# Nanobody variants against a helical face of a BFD-like protein

The surface covered by this nanobody was mostly helical, formed by two stretches of the target chain together with its N-terminal tail. The target was a BFD-like [2Fe-2S] binding domain-containing protein from Gammaproteobacteria.

Target sequence: MKPDCHTAMIQLIQQARDAFPFGVPEAELCGGKCIGCPKKLLELVDTELCDWETRLEHGEVPKLGDISRLGKLCRNVHRGLKRNGVV

Starting nanobody: QVQLVESGGGVVQPGRSLRLSCAASGFTDLYNKEGWYRQAPGKQRELVARINVIFGGTNYADSVKGRFTISRDNSKNTMYLQMNSLKPEDTAVYYCAATLHSDYDGEPSHWGQGTQVTVSS

Predicted starting complex, target first:
Amino acid sequence: MKPDCHTAMIQLIQQARDAFPFGVPEAELCGGKCIGCPKKLLELVDTELCDWETRLEHGEVPKLGDISRLGKLCRNVHRGLKRNGVV
Amino acid sequence: QVQLVESGGGVVQPGRSLRLSCAASGFTDLYNKEGWYRQAPGKQRELVARINVIFGGTNYADSVKGRFTISRDNSKNTMYLQMNSLKPEDTAVYYCAATLHSDYDGEPSHWGQGTQVTVSS
């Protein structure tokens, strides 16, 4: 059975929405003492997620490379947030 | 198509350690979870450990918690199982397996060929 890139992107976006604390107030993220700007990392990944959600709604079919790039972005952001204790 | 190849199995004495490796190739970016399963003769295949390839979360069977550690080197597309304090009941064929993003909470869709681990005096 061949992988379905459309479904794969939907699931990756859902996993990211579940994993990242987008709803946490900025003050609780950092407490004013963070290293590496967790709020900017969250903004970066949120922008990409919103972009893909819109593209999917308009019928765009992701390519394998799109899933790879979003996955790498999510992995790098998650690592940065983990270093700051946010996740 | 994805290929999974296990290595590192062998025969060891109780209390010793082994490290299993699972090299993945092909369309690996489509998998969100990878794991180790084992099957002893006459028993059902059971989950040993699983890792989320993207977010790093791990899940272990109760029988191996504290003794086994799953990890992944994303640059090499290789998953590892460090098995410490091995017991005779850990004797089994160990399989690596992968779950597609599209099947997030589903069963693995791809399996390796297996590597034998035998723990005996």
């Amino acid at each position: 059975m061949k992988p379905d890139c459309h479904t794969a992107m939907i699931q990756l976006i859902q996993q990211a929405r579940d994993a990242f604390p987008f709803g946490v107030p900025e003050a609780e993220l950092c407490g004013g003492k963070c290293i590496g700007c967790p709020k900017k990392l969250l903004e970066l990944v949120d922008t990409e997620l919103c972009d893909w959600e819109t593209r999917l709604e308009h019928g765009e079919v992701p390519k394998l490379g799109d899933i790879s790039r979003l996955g790498k972005l999510c992995r790098n952001v998650h690592r940065g947030l983990k270093r700051n204790g946010v996740v | 198509q994805v290929q999974l190849v296990e290595s590192g199995g062998g025969v060891v004495q109780p209390g010793r350690s082994l490290r299993l490796s699972c090299a993945a190739s092909g369309f690996t970016d489509l998998y969100n979870k990878e794991g180790w399963y084992r099957q002893a003769p006459g028993k059902q295949r059971e989950l040993v450990a699983r890792i989320n390839v993207i977010f790093g979360g791990t899940n272990y069977a109760d029988s191996v918690k504290g003794r086994f550690t799953i990890s992944r080197d994303n640059s090499k597309n290789t998953m590892y199982l460090q098995m410490n304090s091995l017991k005779p009941e850990d004797t089994a064929v160990y399989y690596c397996a992968a779950t597609l993003h599209s099947d997030y909470d589903g069963e693995p869709s791809h399996w390796g060929q297996g590597t034998q681990v035998t723990v005996s005096s």

However plausible they seem, the structures and binding effects described here were all computed, not measured. Residues are numbered sequentially along each chain, without an antibody numbering scheme. Each round compared a variant with the working design, the best one up to that point. The starting nanobody could not be placed on the target with confidence.

## Round 1: H101→Y

With H101→Y in CDR3, predicted binding was stronger. The nanobody now had a defined pose, in which the tyrosine lay against target A8 and L12 and hydrogen-bonded to Q15. That largely nonpolar patch probably suited a more hydrophobic side chain than histidine. The variant became the working design.

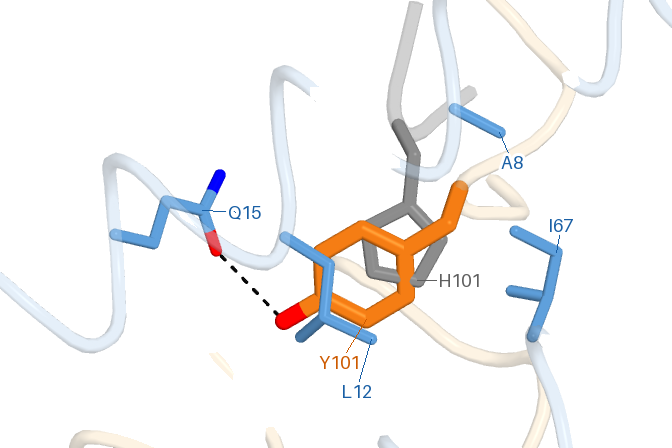
H101→Y beside target A8, L12, Q15 and I67, with the old side chain gray, the new one orange and target residues blue. The close-ups each come from a single predicted structure, whose polar contacts are dashed; the description keeps to bonds found in a majority of the models.

## Round 2: F55→L + S102→A

Pairing F55→L in CDR2 with S102→A in CDR3 greatly reduced predicted binding. F55 had covered target L12, Q15, A16, A19, F20 and C74, while S102 had touched target P3. The variant had no reliable pose. Leucine may have been too small for that broad patch, though the two mutations were not separated.

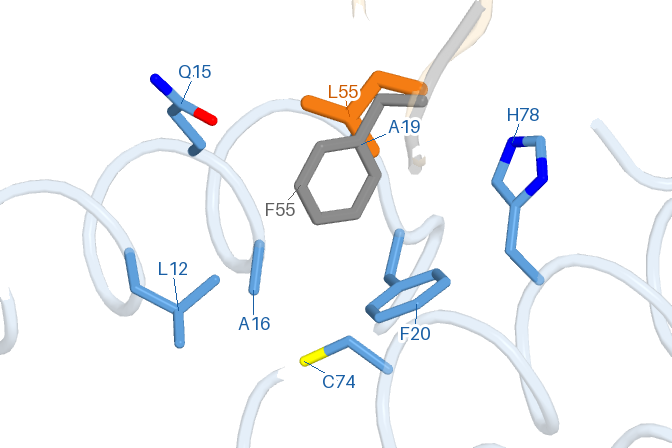
F55→L overlaid on the earlier pose, near target L12, A19, F20 and C74.

## Round 3: F55→D

On its own, F55→D was far inferior by the score. With the ring gone from the patch around target A19, F20 and C74, no convincing complex formed. The likely reason was that a short, charged aspartate gave up nonpolar contact and was costly to remove from water.

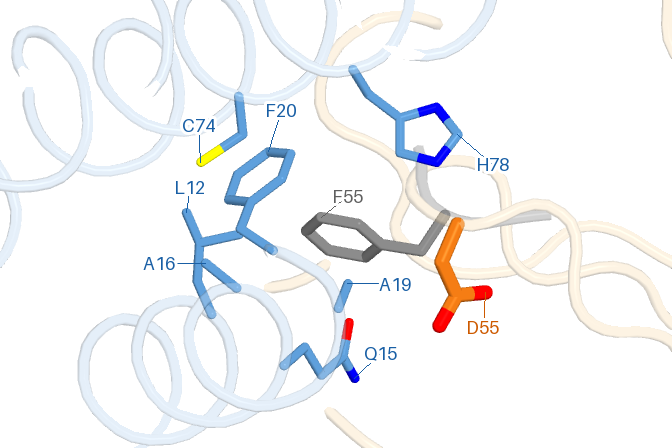
F55→D on the earlier pose, among target A16, A19, F20 and C74.

## Round 4: N52→F + Y104→E

The variant carrying N52→F in CDR2 and Y104→E in CDR3 was expected to be a much weaker binder. N52 had hydrogen-bonded to target Q15, and Y104 had bonded to target D4 while resting on T7. No dependable pose remained. Phenylalanine cannot replace an amide's hydrogen bond, and glutamate might have repelled D4, so either could have contributed.

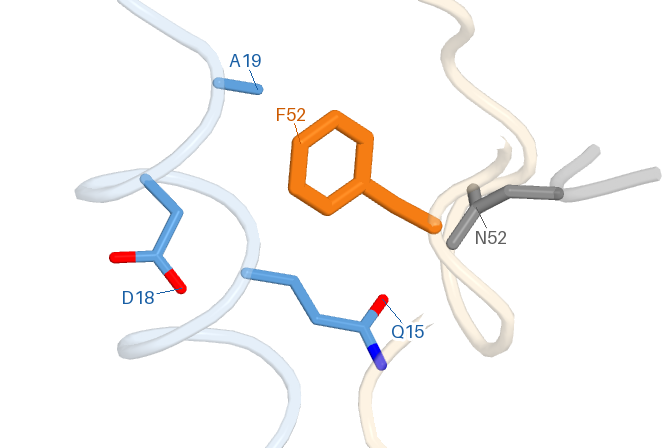
N52→F beside target Q15, D18 and A19.

## Round 5: I54→Q + S102→G

Predicted binding was far weaker after I54→Q in CDR2 and S102→G in CDR3. I54 had sat against target G71, C74 and R75, its backbone hydrogen-bonded to H78, and S102 had met target P3. The variant's placement was uncertain. Glutamine may have been too polar for that helix face, or glycine may have loosened CDR3.

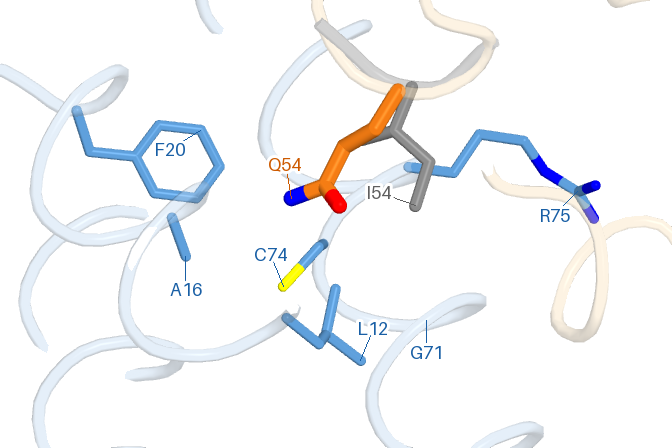
I54→Q superimposed on the earlier pose, with target L12, G71, C74 and R75.

## Round 6: I54→R + F55→L

The neighbouring CDR2 mutations I54→R + F55→L sharply reduced predicted binding. The original pair had spanned both helical stretches, from target L12 to R75, whereas the new pair yielded no credible pose. Arginine near target R75 could have been repelled, adding to the loss of the ring.

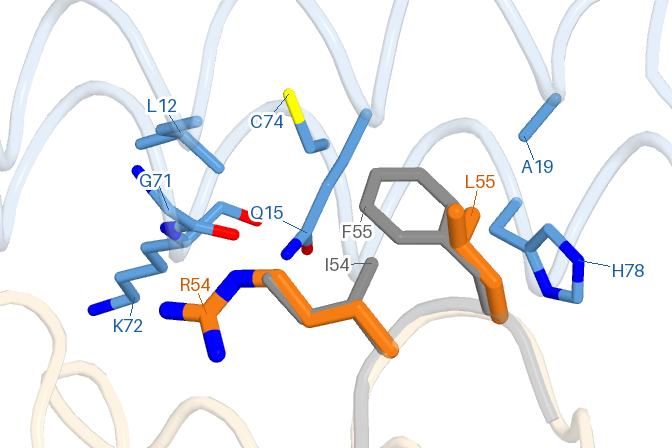
I54→R + F55→L on the earlier pose, near target L12, G71, K72 and C74.

## Round 7: T28→H + I54→Q + D103→K + Y104→T

Changing all three loops with T28→H + I54→Q + D103→K + Y104→T gave a design far inferior by the score. It could not be positioned reliably. T28 and D103 had only grazed target R75 and Q11, respectively, so the more engaged I54 and Y104 seemed the likelier losses.

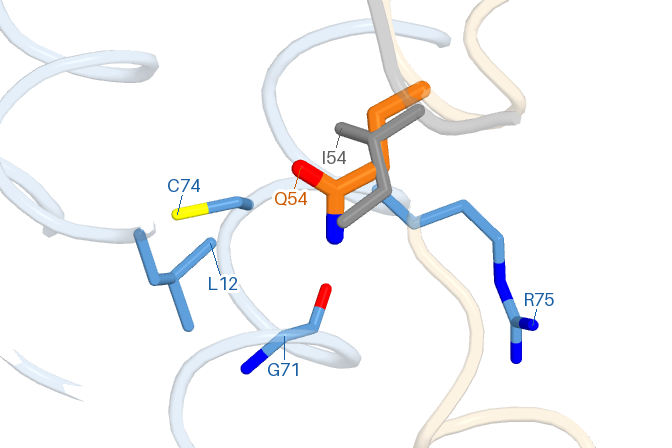
I54→Q laid over the earlier pose beside target G71, C74 and R75.

## Round 8: N52→S + Y104→E + G106→K + S109→D

With N52→S in CDR2 and Y104→E + G106→K + S109→D in CDR3, predicted binding was much weaker. No clear pose emerged. G106 and S109 had made no lasting contacts, which pointed tentatively to the loss of N52 and Y104, the hydrogen-bond partners of target Q15 and D4.

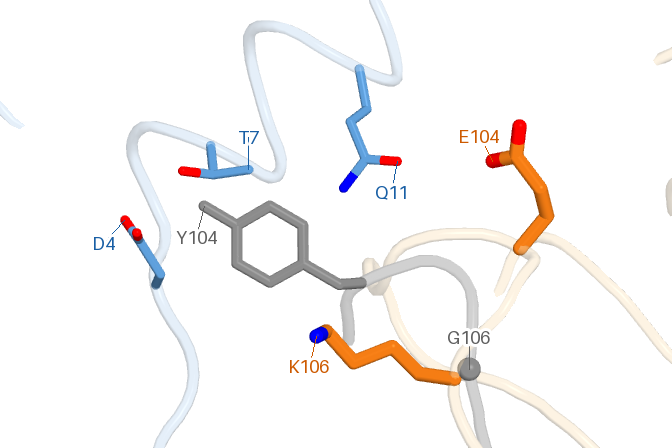
Y104→E + G106→K on the earlier pose, with target D4, T7 and Q11.

## Round 9: T28→V + Y101→L

T28→V in CDR1 and Y101→L in CDR3 together improved predicted binding. Leucine kept the contacts with target A8 and L12 without bonding to Q15, suggesting that this hydrogen bond was dispensable. Valine lost threonine's faint touch on target R75.

Elsewhere, binder F27 reached target L64, binder L30 replaced S102 against target P3, and binder I54 left target G71. The gain may have come from this resettling, and both mutations were carried forward.

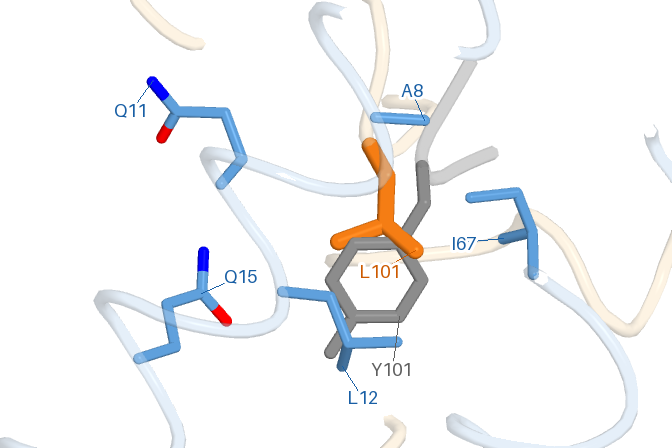
Y101→L beside target A8, Q11, L12 and Q15.

## Round 10: D29→L

The single CDR1 mutation D29→L made predicted binding far weaker. Aspartate had rested on target S68, and with leucine the pose became uncertain. A small polar or acidic group probably suited this spot beside a serine better than a branched hydrocarbon did.

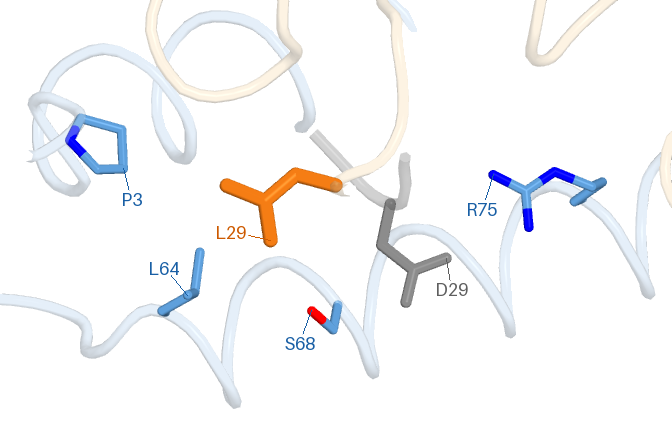
D29→L overlaid on the earlier pose, near target P3, L64, S68 and R75.

## Round 11: Y31→I + N32→L

The CDR1 pair Y31→I + N32→L was superior by the score. Binder position 32 traded a hydrogen bond to target Q15 for packing against it, while position 31 had no steady contact before or after. Binder F55 gained target L12 and lost H78. These small shifts did not clearly explain the result. Both mutations entered the working design.

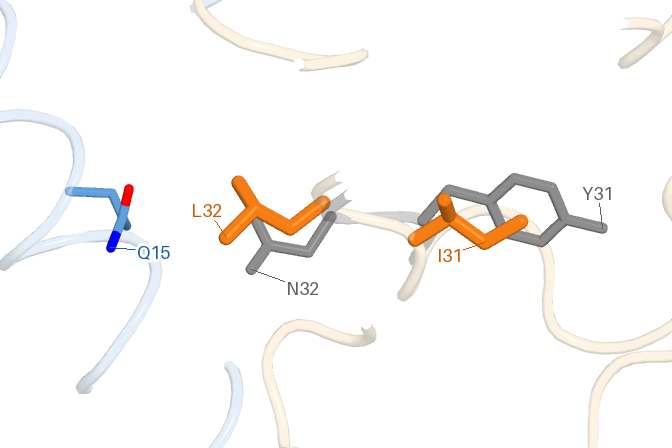
Y31→I + N32→L with target Q15.

## Round 12: G56→H

After G56→H in CDR2, the nanobody was expected to be a far weaker binder. Glycine had lightly touched target H78, but the variant adopted a different pose, with histidine just brushing target R69. The original arrangement may have lacked room for a side chain, or needed glycine's backbone freedom.

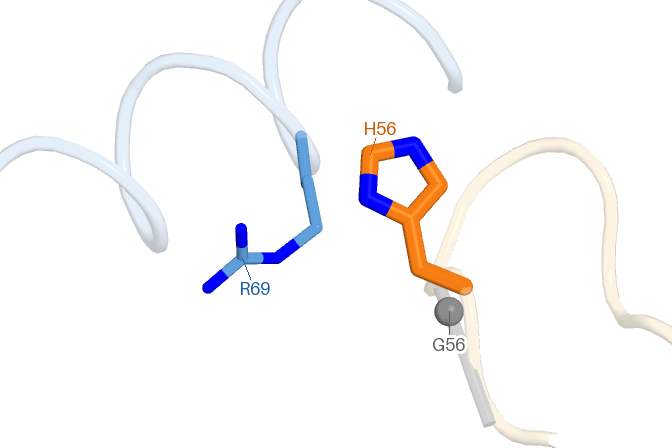
G56→H near target R69, with the old binder laid onto the new pose.

## Round 13: F27→W + I54→L + L101→Y + D103→N

Predicted binding was improved by F27→W + I54→L + L101→Y + D103→N. In CDR1, tryptophan kept phenylalanine's contacts with target P3 and L64 and extended to M1 and K2. Binder position 54 stayed on target L12 and exchanged R75 for G71. Y101 covered target A8, Q11 and L12 as leucine had, and position 103 still made no steady contact.

Binder Y104 also gained target Q11, while binder F55 picked up target H78 and left L12, Q15 and A16. Tryptophan's reach was a plausible contributor, although this round could not single it out. All four mutations were kept.

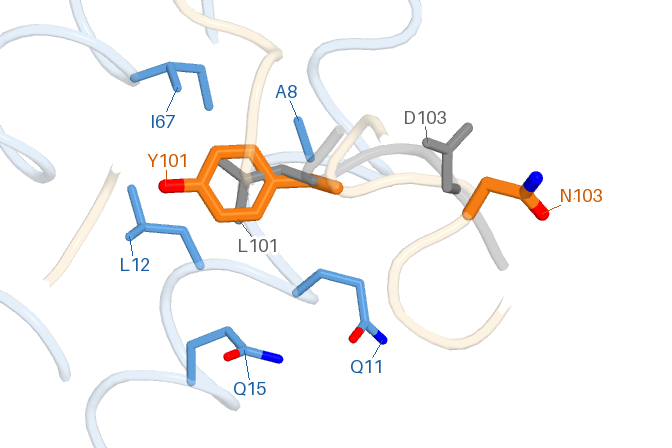
L101→Y + D103→N near target A8, Q11, L12 and Q15.

## Round 14: D29→T + L32→N + L54→T + F55→R

The combination D29→T + L32→N + L54→T + F55→R was far inferior by the score. In CDR1, the old residues had met target S68 and Q15, and in CDR2 they had covered the patch including target L12, F20 and C74. No trustworthy pose survived, perhaps because three hydrophobic side chains became polar or charged at once.

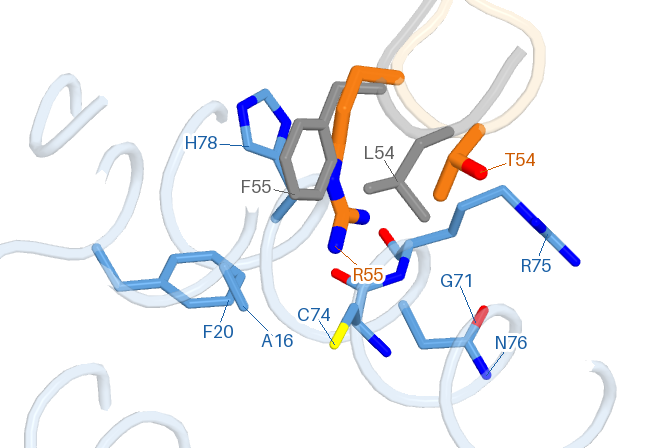
L54→T + F55→R on the earlier pose, among target F20, G71, C74, R75 and H78.

## Round 15: W27→F + G57→T + Y101→R + Y104→E

W27→F + G57→T + Y101→R + Y104→E left predicted binding greatly reduced. W27 had covered the target's tail and the two tyrosines had shared target Q11, while G57 in CDR2 had no regular partner. The variant found no settled placement. Putting charges where CDR3 had offered aromatic rings was one possible cause.

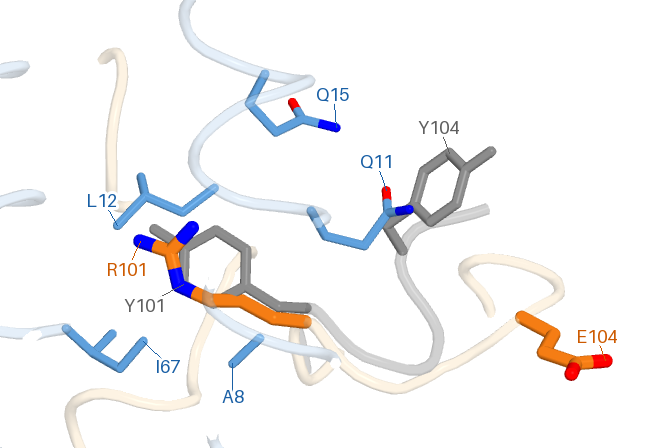
Y101→R + Y104→E set onto the earlier pose, with target A8, Q11 and L12.

## Round 16: D29→L + Y101→W

A nanobody with D29→L + Y101→W was expected to be a much weaker binder. The old residues had contacted target S68 and the A8, Q11 and L12 patch, respectively, and the new ones could not be placed with confidence. Because D29→L had been damaging alone, this said little about tryptophan.

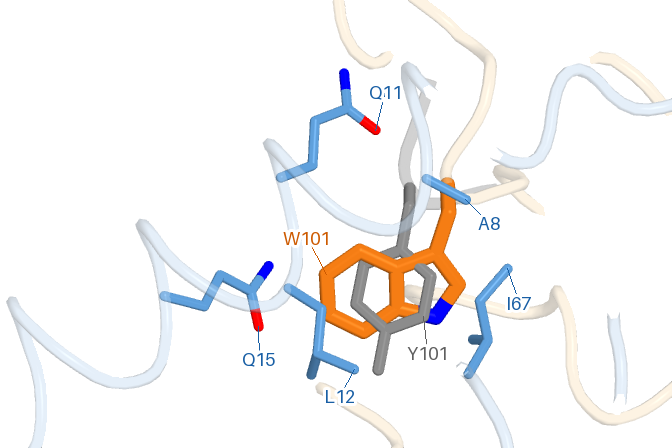
Y101→W beside target A8, Q11, L12 and I67.

## Round 17: W27→I

With W27→I alone, predicted binding was weaker. Isoleucine still touched target P3 and L64 but no longer reached M1 and K2, and binder D29 lost target S68. This supported the idea that a broad ring helped hold CDR1 against the tail.

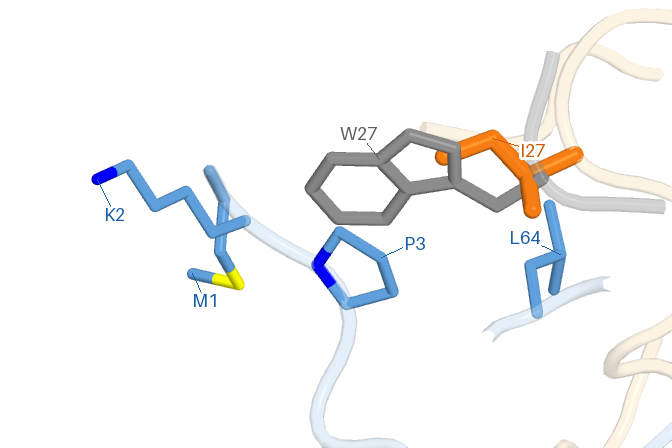
W27→I with target M1, K2, P3 and L64.

## Round 18: F55→H + Y101→F

The aromatic swaps F55→H + Y101→F reduced predicted binding by a wide margin. F55 had lain against target A19, F20, C74 and H78, and Y101 against target A8, Q11 and L12. The variant lacked a reliable pose. Since leucine had served at position 101 without a hydroxyl, the more polar ring at 55 was the likelier cause.

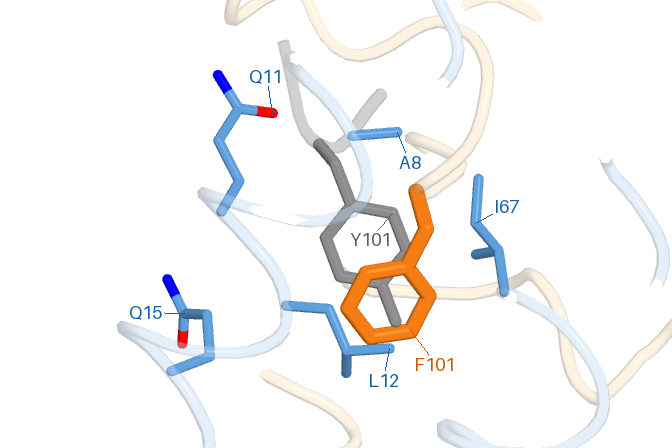
Y101→F near target A8, Q11, L12 and Q15.

## Round 19: L32→S + L54→I

Predicted binding was essentially unchanged by L32→S + L54→I. Serine only skimmed target Q15, where leucine had packed, and isoleucine kept target G71 while exchanging L12 for C74 and R75. Binder D29 and L30 gained target I67 and C5, respectively, and binder N52 hydrogen-bonded to target Q15. Gains and losses may have cancelled, and neither mutation was kept.

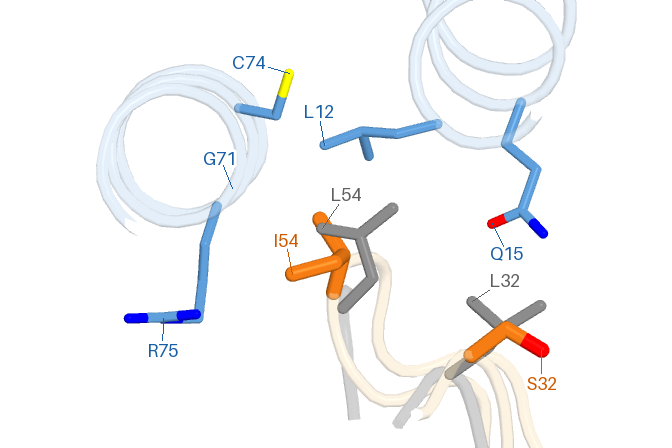
L32→S + L54→I with target L12, Q15, G71, C74 and R75.

## The resulting design and what this target wants

The best design overall came from round 13 and was expected to be a far stronger binder than the start. It carried F27→W + T28→V + Y31→I + N32→L + I54→L + H101→Y + D103→N, and its interface was predicted with confidence.

Final nanobody: QVQLVESGGGVVQPGRSLRLSCAASGWVDLILKEGWYRQAPGKQRELVARINVLFGGTNYADSVKGRFTISRDNSKNTMYLQMNSLKPEDTAVYYCAATLYSNYDGEPSHWGQGTQVTVSS

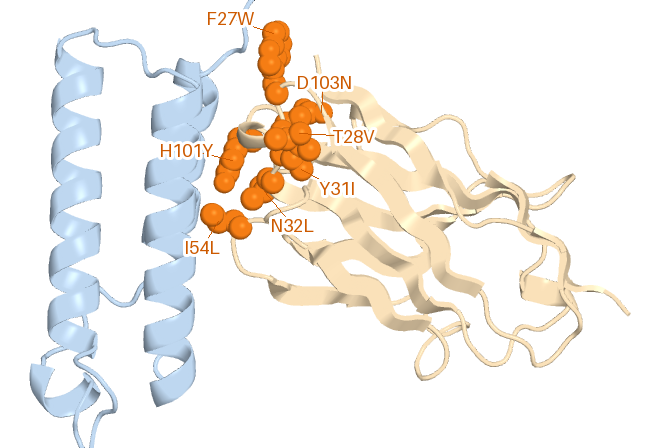
The whole final complex, with the target pale blue, the binder pale orange and side chains that differ from the start as orange spheres.

The predictions favored largely hydrophobic contact from all three binder loops. In CDR2, that meant phenylalanine at 55 against target A19, F20, C74 and H78, with leucine or isoleucine at 54 and glycine at 56. In CDR3, tyrosine or leucine at 101 suited target A8, Q11 and L12. Binder Y104 also lay on Q11, though it was never changed alone.

In CDR1, the predictions favored tryptophan at 27 across the target's tail, L30 beside it on target P3 and L64, and aspartate at 29 against target S68. Binder position 32, facing target Q15, appeared more tolerant.

The clearest things to avoid, each tested alone, were aspartate at 55, histidine at 56, leucine at 29 and, less severely, isoleucine at 27. Polar or charged replacements at 54 and 104, and changes to N52, also accompanied much weaker predicted binding, but only ever alongside other mutations.